Engineer: How does a small protein grip a mostly helical surface where tryptophan and tyrosine rings lie among histidines and charged side chains? It has to cover the rings while giving the polar groups partners. The target is a PD-(D/E)XK endonuclease-like domain-containing protein from Oscillospiraceae, and the design is a 75-residue minibinder.

Target: MCPRTRYLLTQSLLQAWLWQYRAADTERAHQDFLRVLRREPTERSKAMQDGIDFEDLVTAECASTSSTDKHKWAAGIEQVAQVVQGGAMQVPLSCRRQVSGVPLLLYGRLDVLKAGEIYDIKFSHRYRSGKYLDSPQHPMYLALCPEAAGFTYLVSDGHDLYQERYTRQDTPPIEETIVDFLHYLDHSQLSEIYFKNWRAR

Starting binder: MKLRRAYISVVSYGPRGIRFLGLEIPVEPDRPDEARRLRADPELRARIERAVEEAFGEEEAGDFSYRVERPREEE

Co-folded model of the target and the binder:
């Protein structure tokens, strides 16, 4: 059996690419994107670490393996846990696509899949309605999970819970974003770096 | 002296999400820091705004971000 090379693509790579257009420090964002594209270790910010910690605490709450009632984020943890409790956690999914002649393996790990809905847990102090409209995450994950009816961002600052839901009808096909990404790589002379570092097995 | 081309990638923020546009423009070959200068050039921004209006309509022309990338020289 002769495996054909496929190229791995994740929403986090697409997010690093698109951050170049939103960041206040565009040159820092570009260097961060190149680090991701080269698959080099990246530094975790406090905000990134807080998000990881919040997610872990929600998971522990759902598994009934901890009391989080004294934690500074207890209200947020409990509210998110009530929504996602009983769901399948950390679900790895992949699918094959060919876009612009490039054979791809799309990959993602869903935070929660419950009753046909994908949930993604976000820890953020700056939520505003529509914050995730431009995110590549829900288009990617809906493509990975064709049986899902929708995708909900569960956003907490540790105290409150906000929900932002996208249906398939509200969501552009991920292939549109992928076309633009591959075009960017080609015209920025970055395609070789991508093809070298993102080979799937 | 060979003519160089800068690649300019544009993201336009609209009511239905982002849209992407790529542009290539000729650049002066002997200028150091050409990409930095282009990023600050108000004539370039005006040209990009017109390209966004042409591609996506007037409602998206005034809300965009762009990057100036440095393409490799032609051999």
């Amino acid at each position: 059996m002769c495996p054909r090379t496929r190229y791995l693509l994740t929403q986090s790579l697409l997010q690093a690419w698109l951050w170049q257009y939103r960041a206040a420090d565009t040159e820092r964002a570009h260097q961060d994107f190149l680090r991701v594209l080269r698959r080099e270790p990246t530094e975790r910010s406090k905000a990134m670490q807080d998000g990881i910690d919040f997610e872990d605490l929600v998971t522990a709450e759902c598994a009934s393996t901890s009391s989080t009632d004294k934690h500074k984020w207890a209200a947020g943890i409990e509210q998110v846990a009530q929504v996602v409790q009983g769901g399948a956690m950390q679900v790895p999914l992949s699918c094959r696509r060919q876009v612009s002649g490039v054979p791809l393996l799309l990959y993602g790990r869903l935070d929660v899949l419950k009753a046909g809905e994908i949930y993604d847990i976000k820890f953020s102090h700056r939520y505003r309605s529509g914050k995730y409209l431009d995110s590549p995450q829900h288009p990617m994950y809906l493509a990975l999970c064709p049986e899902a009816a929708g995708f909900t961002y569960l956003v907490s600052d540790g105290h409150d819970l906000y929900q932002e839901r996208y249906t398939r009808q509200d969501t552009p096909p991920i292939e549109e974003t992928i076309v633009d990404f591959l075009h960017y790589l080609d015209h920025s002379q970055l395609s070789e770096i991508y093809f070298k570092n993102w080979r799937a097995r | 002296m060979k003519l160089r081309r800068a690649y300019i990638s544009v993201v336009s923020y609209g009511p239905r999400g982002i849209r992407f546009l790529g542009l290539e423009i000729p650049v002066e070959p002997d200028r150091p820091d050409e990409a930095r200068r282009l990023r600050a050039d108000p004539e370039l921004r005006a040209r990009i705004e017109r390209a966004v209006e042409e591609a996506f309509g007037e409602e998206e022309a005034g809300d965009f971000s762009y990057r100036v990338e440095r393409p490799r020289e032609e051999e």

Analyst: Structures and outcomes here are computed predictions, not assay measurements. The binder lays three strands against the target, covering its Trp17, Tyr21 and Tyr184. Each round edits the best design so far, initially this starting binder.

Engineer: What comes of arginine in place of Phe20, isoleucine in place of Arg67 and asparagine in place of Glu69?

Analyst: Phe20, on the second strand, rests against the target's Trp17, Asp180 and Tyr184. Arg67, on the third, lies against target Tyr21 and hydrogen-bonds to Gln20, His30 and the Thr26 backbone. Loop residue Glu69 hydrogen-bonds to target Tyr184. The variant ranks far lower, with no reliable placement. Losing ring packing and polar bonds together is a plausible cause.

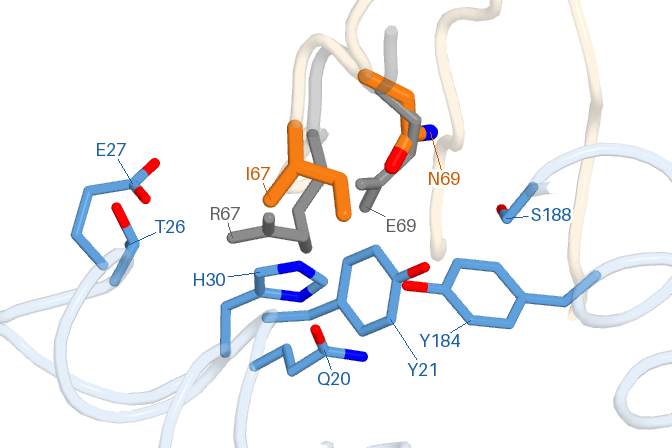
Isoleucine in place of Arg67 and asparagine in place of Glu69, overlaid on the earlier pose, with old side chains gray, new ones orange and target residues, including His30 and Tyr184, blue. Here and below, any dashes link polar atoms that lie close in one sampled model; only those that persist from model to model count as bonds in the text.

Engineer: And glutamate in place of Gly22, proline in place of Arg39 and tyrosine in place of Arg67?

Analyst: Gly22, on the second strand, grazes target His183; Arg39, in the first helix, grazes target Glu27; Arg67 holds its hydrogen-bond network. Predicted binding is far weaker, and the pose is uncertain. Proline may disturb the helix, and tyrosine probably cannot reproduce arginine's bonds.

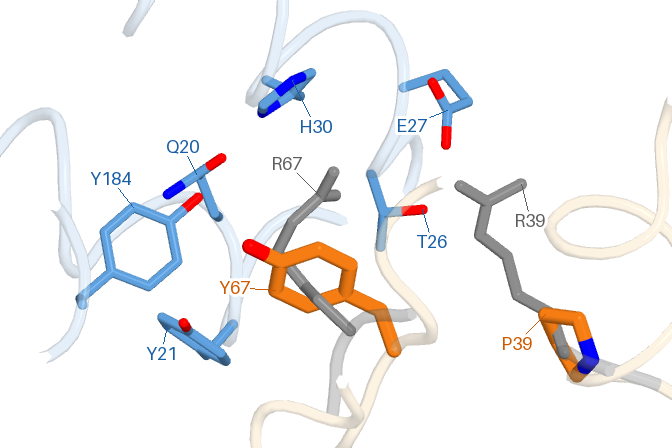
Tyrosine in place of Arg67 and proline in place of Arg39, overlaid on the earlier pose near target Glu27 and His30.

Engineer: What about phenylalanine in place of Tyr13, tyrosine in place of Phe20 and leucine in place of Glu69?

Analyst: Tyr13, on the first strand, hydrogen-bonds to the target's Tyr21 backbone and leans on its Arg22. The other two meet target Tyr184. This is a much poorer predicted binder, without a trustworthy pose. Removing the hydrogen-bonding groups of Tyr13 and Glu69 may contribute.

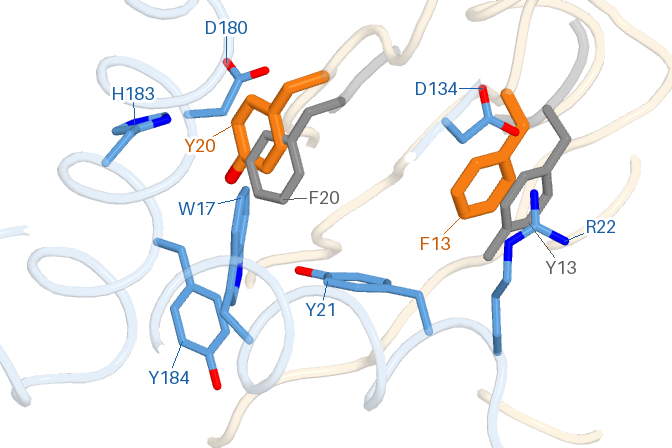
Tyrosine in place of Phe20 and phenylalanine in place of Tyr13, with target Trp17, Tyr21 and Arg22.

Engineer: Suppose the binder has leucine in place of Gly22, tyrosine in place of Arg39 and threonine in place of Arg67.

Analyst: The first two positions skim the target's His183 and Glu27, while Arg67 bonds to its Gln20, Thr26 and His30. The design ranks far lower and cannot be placed with confidence. Threonine is probably too short to span those partners, though the edits aren't separated.

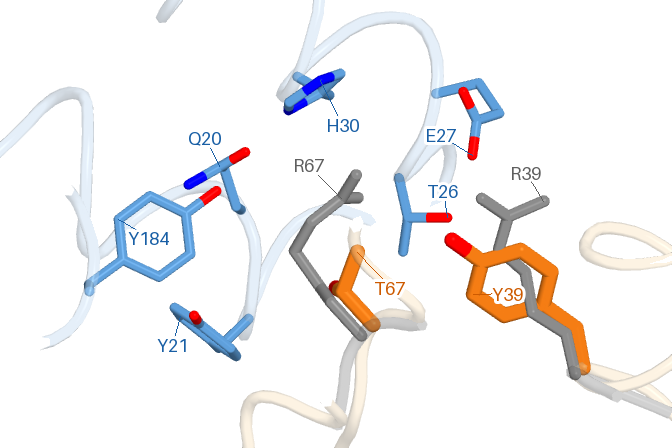
Threonine in place of Arg67 and tyrosine in place of Arg39, overlaid on the earlier pose near target Gln20 and Glu27.

Engineer: How about tyrosine in place of Phe20, arginine in place of Glu69 and tryptophan in place of Arg72?

Analyst: Phe20 and Glu69 share target Tyr184, and loop residue Arg72 touches target Gln189. The variant is predicted to bind much more weakly. It sits differently: Tyr20 meets the target's Gln20 and Tyr21, Trp72 brushes its Arg128 and Gly130, and Arg69 lies against its Asp134 and like-charged Arg22. Together the edits apparently undo the original fit.

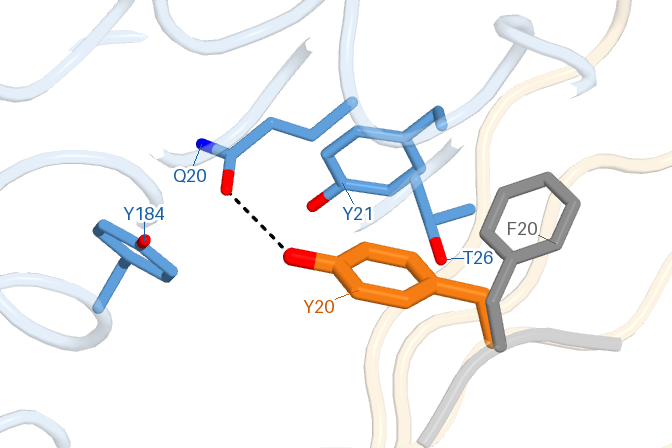
Tyrosine in place of Phe20 near target Gln20 and Tyr21, with the old binder overlaid on the new pose.

Engineer: What does glutamate in place of Arg67 do alone?

Analyst: The arginine bonds to the target's Gln20, Thr26 and His30. Without it, predicted binding is far weaker, and no dependable pose emerges. Glutamate cannot donate hydrogen bonds as arginine does, and nearby target Glu27 may repel it.

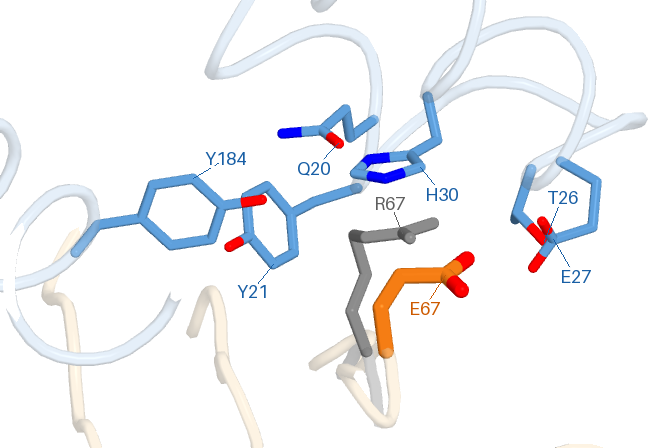
Glutamate in place of Arg67, overlaid on the earlier pose near target Gln20, Glu27 and His30.

Engineer: And alanine in place of Ser12, arginine in place of Glu49 and lysine in place of Ser65?

Analyst: Ser12, on the first strand, and Glu49, in the second helix, have no steady target contact. Ser65, on the third strand, touches target Tyr21 and hydrogen-bonds to its backbone. This design ranks higher, so all three edits carry forward. Lys65 keeps the packing but loses the bond, and the other two still lack steady contacts, so these contacts don't explain the gain.

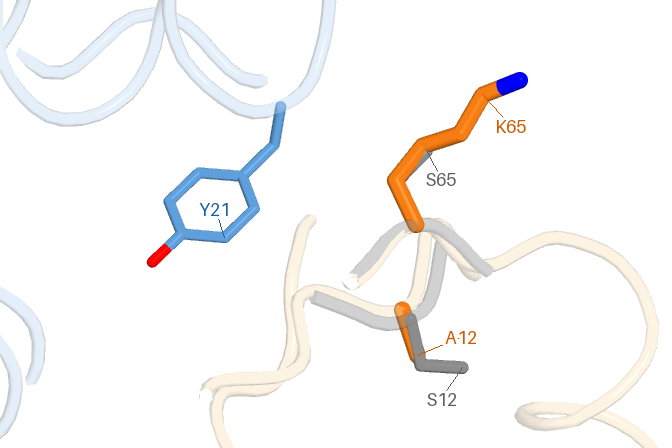
Lysine in place of Ser65 and alanine in place of Ser12, with target Tyr21.

Engineer: What follows from alanine in place of Gly14, tryptophan in place of Pro15 and leucine in place of Arg39?

Analyst: Gly14 and Pro15 sit in a loop that just reaches target Leu133, and Arg39 skims target Glu27. The result is a far poorer predicted binder of uncertain placement. Glycine and proline may shape the turn between the first two strands.

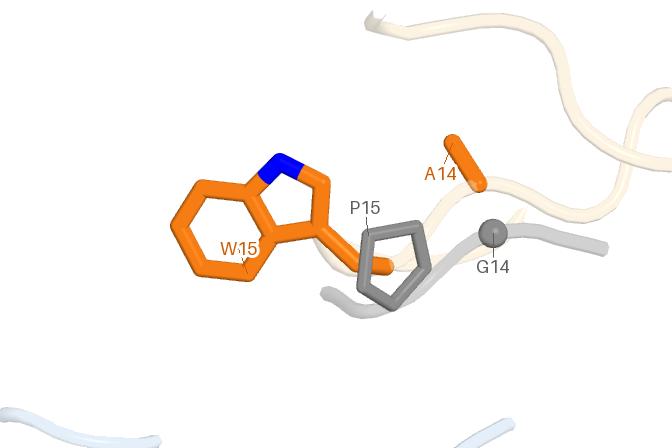
Alanine in place of Gly14 and tryptophan in place of Pro15, with no target residue near enough to draw.

Engineer: What about phenylalanine in place of Val11?

Analyst: Val11, on the first strand, rests on target Tyr21. The variant ranks lower. The ring reaches the target's Trp17, Gln20, Tyr21 and Tyr184, but the binder shifts, and its Ser9 and Tyr13 lose their hydrogen bonds to Tyr21. The added bulk seems to displace more useful contacts.

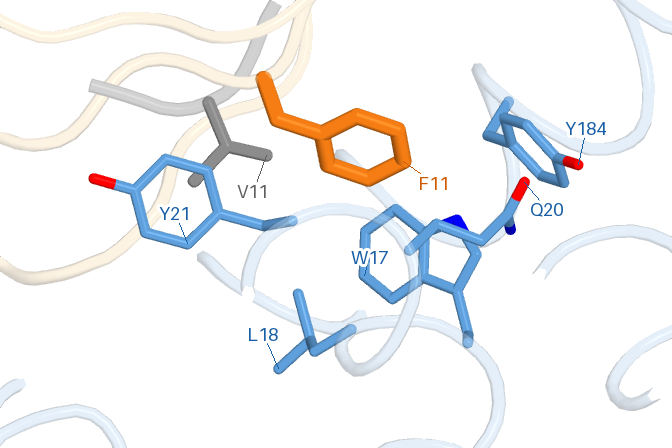
Phenylalanine in place of Val11, among target Trp17, Tyr21 and Tyr184.

Engineer: And tyrosine in place of Phe20 by itself?

Analyst: Phe20 covers the target's Trp17, Asp180 and Tyr184. Predicted binding is weaker with tyrosine. It keeps those neighbors and adds target His183, but the binder's Tyr13 and Glu69 lose their hydrogen bonds. Accommodating the hydroxyl may strain the fit elsewhere.

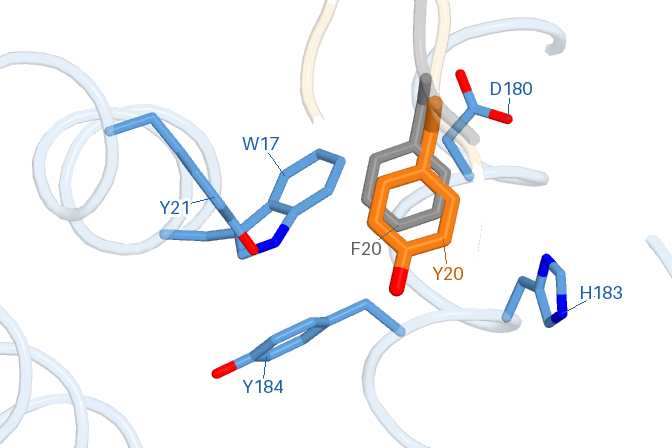
Tyrosine in place of Phe20, with target Trp17, Asp180, His183 and Tyr184.

Engineer: How does a round with methionine in place of Ser9, valine in place of Lys65 and phenylalanine in place of Arg72 go?

Analyst: Ser9, on the first strand, hydrogen-bonds to the target's Tyr21 and touches its Tyr184. Lys65 also meets Tyr21, and Arg72 now only grazes target Gln189. The design ranks far lower, its pose unresolved. Methionine gives up serine's bond and may crowd the tyrosines, though the other edits could share the blame.

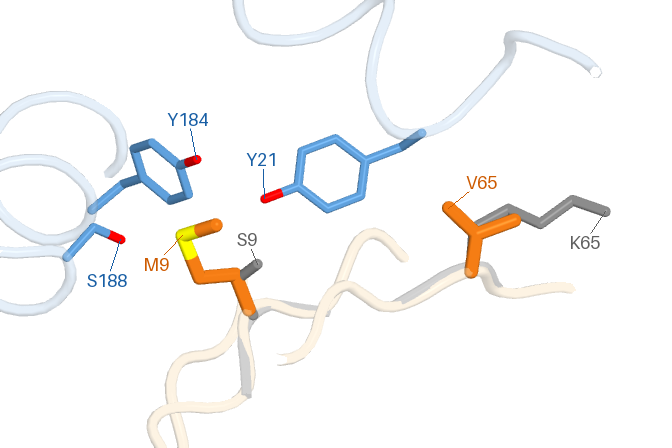
Methionine in place of Ser9 and valine in place of Lys65, overlaid on the earlier pose near target Tyr21 and Tyr184.

Engineer: What about serine in place of Lys65, restoring the starting residue?

Analyst: The lysine lies against target Tyr21. Predicted binding is about the same, and Lys65 stays. Serine regains its bond to that tyrosine's backbone, and binder Arg67 regains one to target Gln20. The earlier gain therefore probably owes more to Ala12, Arg49 or both.

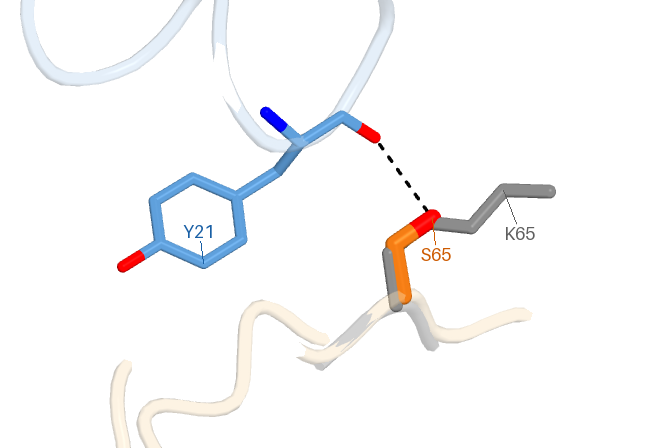
Serine in place of Lys65, beside target Tyr21.

Engineer: And leucine in place of Arg67?

Analyst: In the best design so far, Arg67 hydrogen-bonds to the target's His30 and Thr26 backbone and forms a salt bridge with its Glu27. The variant is predicted to bind far more weakly. Leucine touches the target's Gln20, Tyr21 and Thr26 without polar bonds, and the binder's Tyr13 and Glu69 lose their original hydrogen bonds. Packing alone appears insufficient here.

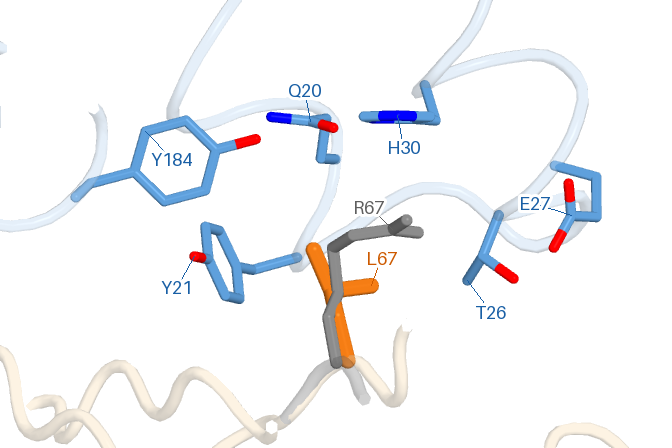
Leucine in place of Arg67, with target Gln20, Tyr21 and Thr26.

Engineer: What of isoleucine in place of Glu24, tryptophan in place of Tyr66 and proline in place of Glu69?

Analyst: Glu24, on the second strand, brushes target His187; Tyr66, on the third, brushes target Tyr21; Glu69 bonds to target Tyr184. This ranks far lower, with no convincing pose. Proline cannot keep that bond and may distort the loop, but its effect isn't isolated.

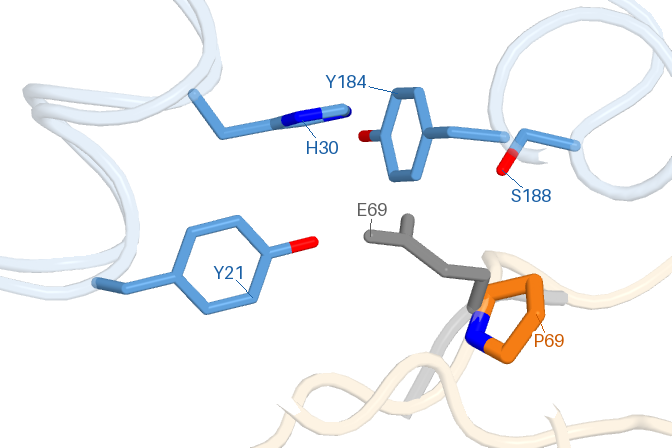
Proline in place of Glu69, overlaid on the earlier pose near target Tyr184 and Ser188.

Engineer: And phenylalanine in place of Tyr66?

Analyst: Tyr66 has only a glancing contact with target Tyr21. The edit gives a better predicted binder and carries forward. Phe66 is just as marginal, but Arg39 gains a salt bridge to target Glu27, and Arg67 adds hydrogen bonds to the target's Gln20 and Thr26. Dropping the hydroxyl may help indirectly, by adjusting the binder's own packing.

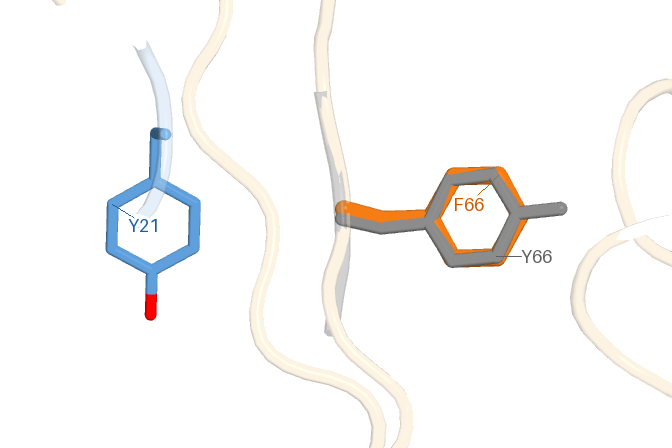
Phenylalanine in place of Tyr66, with target Tyr21.

Engineer: What about leucine in place of Ile8, phenylalanine in place of Val11 and tyrosine in place of Phe20?

Analyst: Ile8, on the first strand, has no steady partner; Val11 meets the target's Tyr21, and Phe20 its Trp17, Asp180 and Tyr184. Predicted binding is weaker. Both new rings touch more of the target, and the Leu8 and Tyr20 backbones bond to its His187 and Asp180, respectively. But the pose shifts, and the binder's Tyr7 and Ser9 lose their bonds to target His183 and Tyr21, which may outweigh the gains.

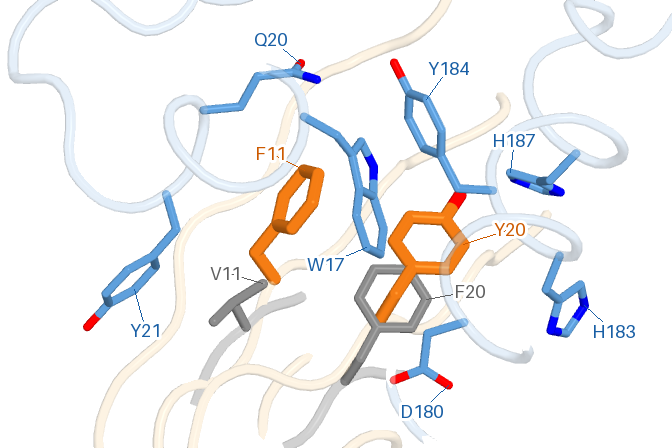
Tyrosine in place of Phe20 and phenylalanine in place of Val11, with target Trp17, Tyr21 and Tyr184.

Engineer: And lysine in place of Tyr13, tyrosine in place of Phe20 and proline in place of Arg31?

Analyst: Tyr13 bonds to the target's Tyr21 backbone and lies against its Arg22 and Asp134. Phe20 covers target Trp17, while loop residue Arg31 has no steady contact. The design ranks far lower and lacks a reliable pose. Lysine near target Arg22 may add repulsion to the cost of Tyr20.

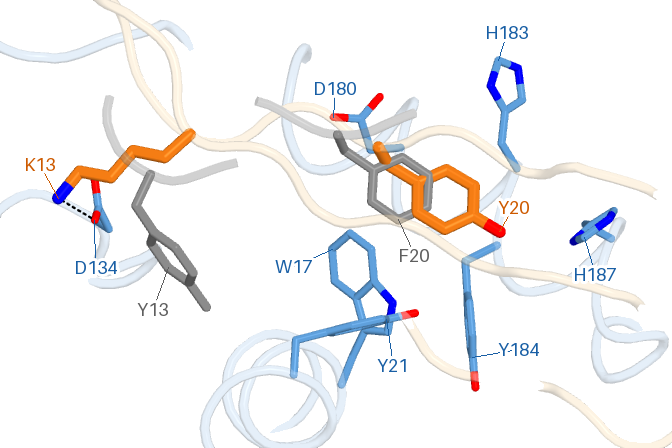
Tyrosine in place of Phe20 and lysine in place of Tyr13, with target Trp17, Tyr21 and Asp134.

Engineer: With Phe66 present, what does phenylalanine in place of Val11 do alone?

Analyst: Val11 still rests on target Tyr21. The variant is a poorer predicted binder. Its ring again adds the target's Trp17, Gln20 and Tyr184, while the binder shifts and its Tyr7 and Ser9 lose their hydrogen bonds. The ring seems too large in either background.

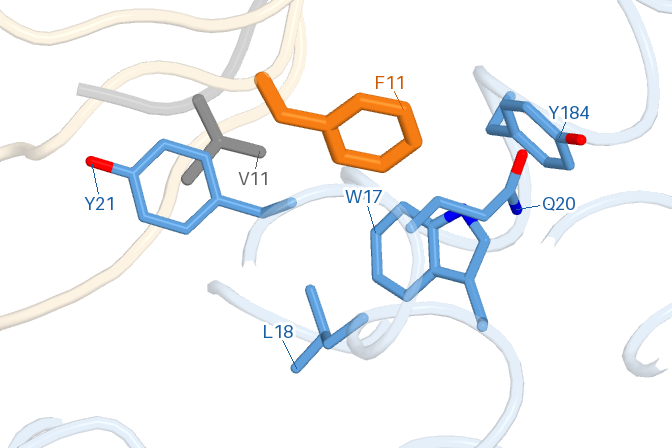
Phenylalanine in place of Val11, with target Trp17, Gln20 and Tyr21.

Engineer: Which design is best overall?

Analyst: The one carrying Ala12, Arg49, Lys65 and Phe66. It ranks far higher than the start, with a confidently predicted interface.

Final binder: MKLRRAYISVVAYGPRGIRFLGLEIPVEPDRPDEARRLRADPELRARIRRAVEEAFGEEEAGDFKFRVERPREEE

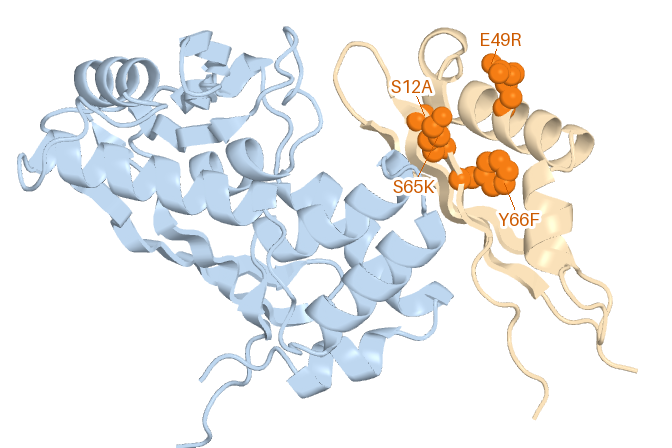
The whole final complex, with the target pale blue, the binder pale orange and side chains that differ from the start as orange spheres.

Engineer: So what does this target want from a binder?

Analyst: The predictions most clearly favor arginine at binder position 67, a long, positive hydrogen-bond donor for the target's Gln20, Thr26, Glu27 and His30. Against the target's rings, they prefer compact valine to phenylalanine at 11, and phenylalanine to tyrosine at 20. The binder's Tyr7, Ser9, Tyr13 and Glu69 supply hydrogen bonds to the target's His183, Tyr21 and Tyr184, while Ile18 covers its Leu18 and Arg39 pairs with its Glu27, though no edit isolates these. Binder position 65 accepts serine or lysine, and 66 favors phenylalanine over tyrosine.

They disfavor an acidic or purely hydrophobic residue at 67, and added bulk at 11 or 20, which gains contacts but costs existing hydrogen bonds. The predicted gains come from edits at the edge of the interface or away from it, with the central side chains left intact.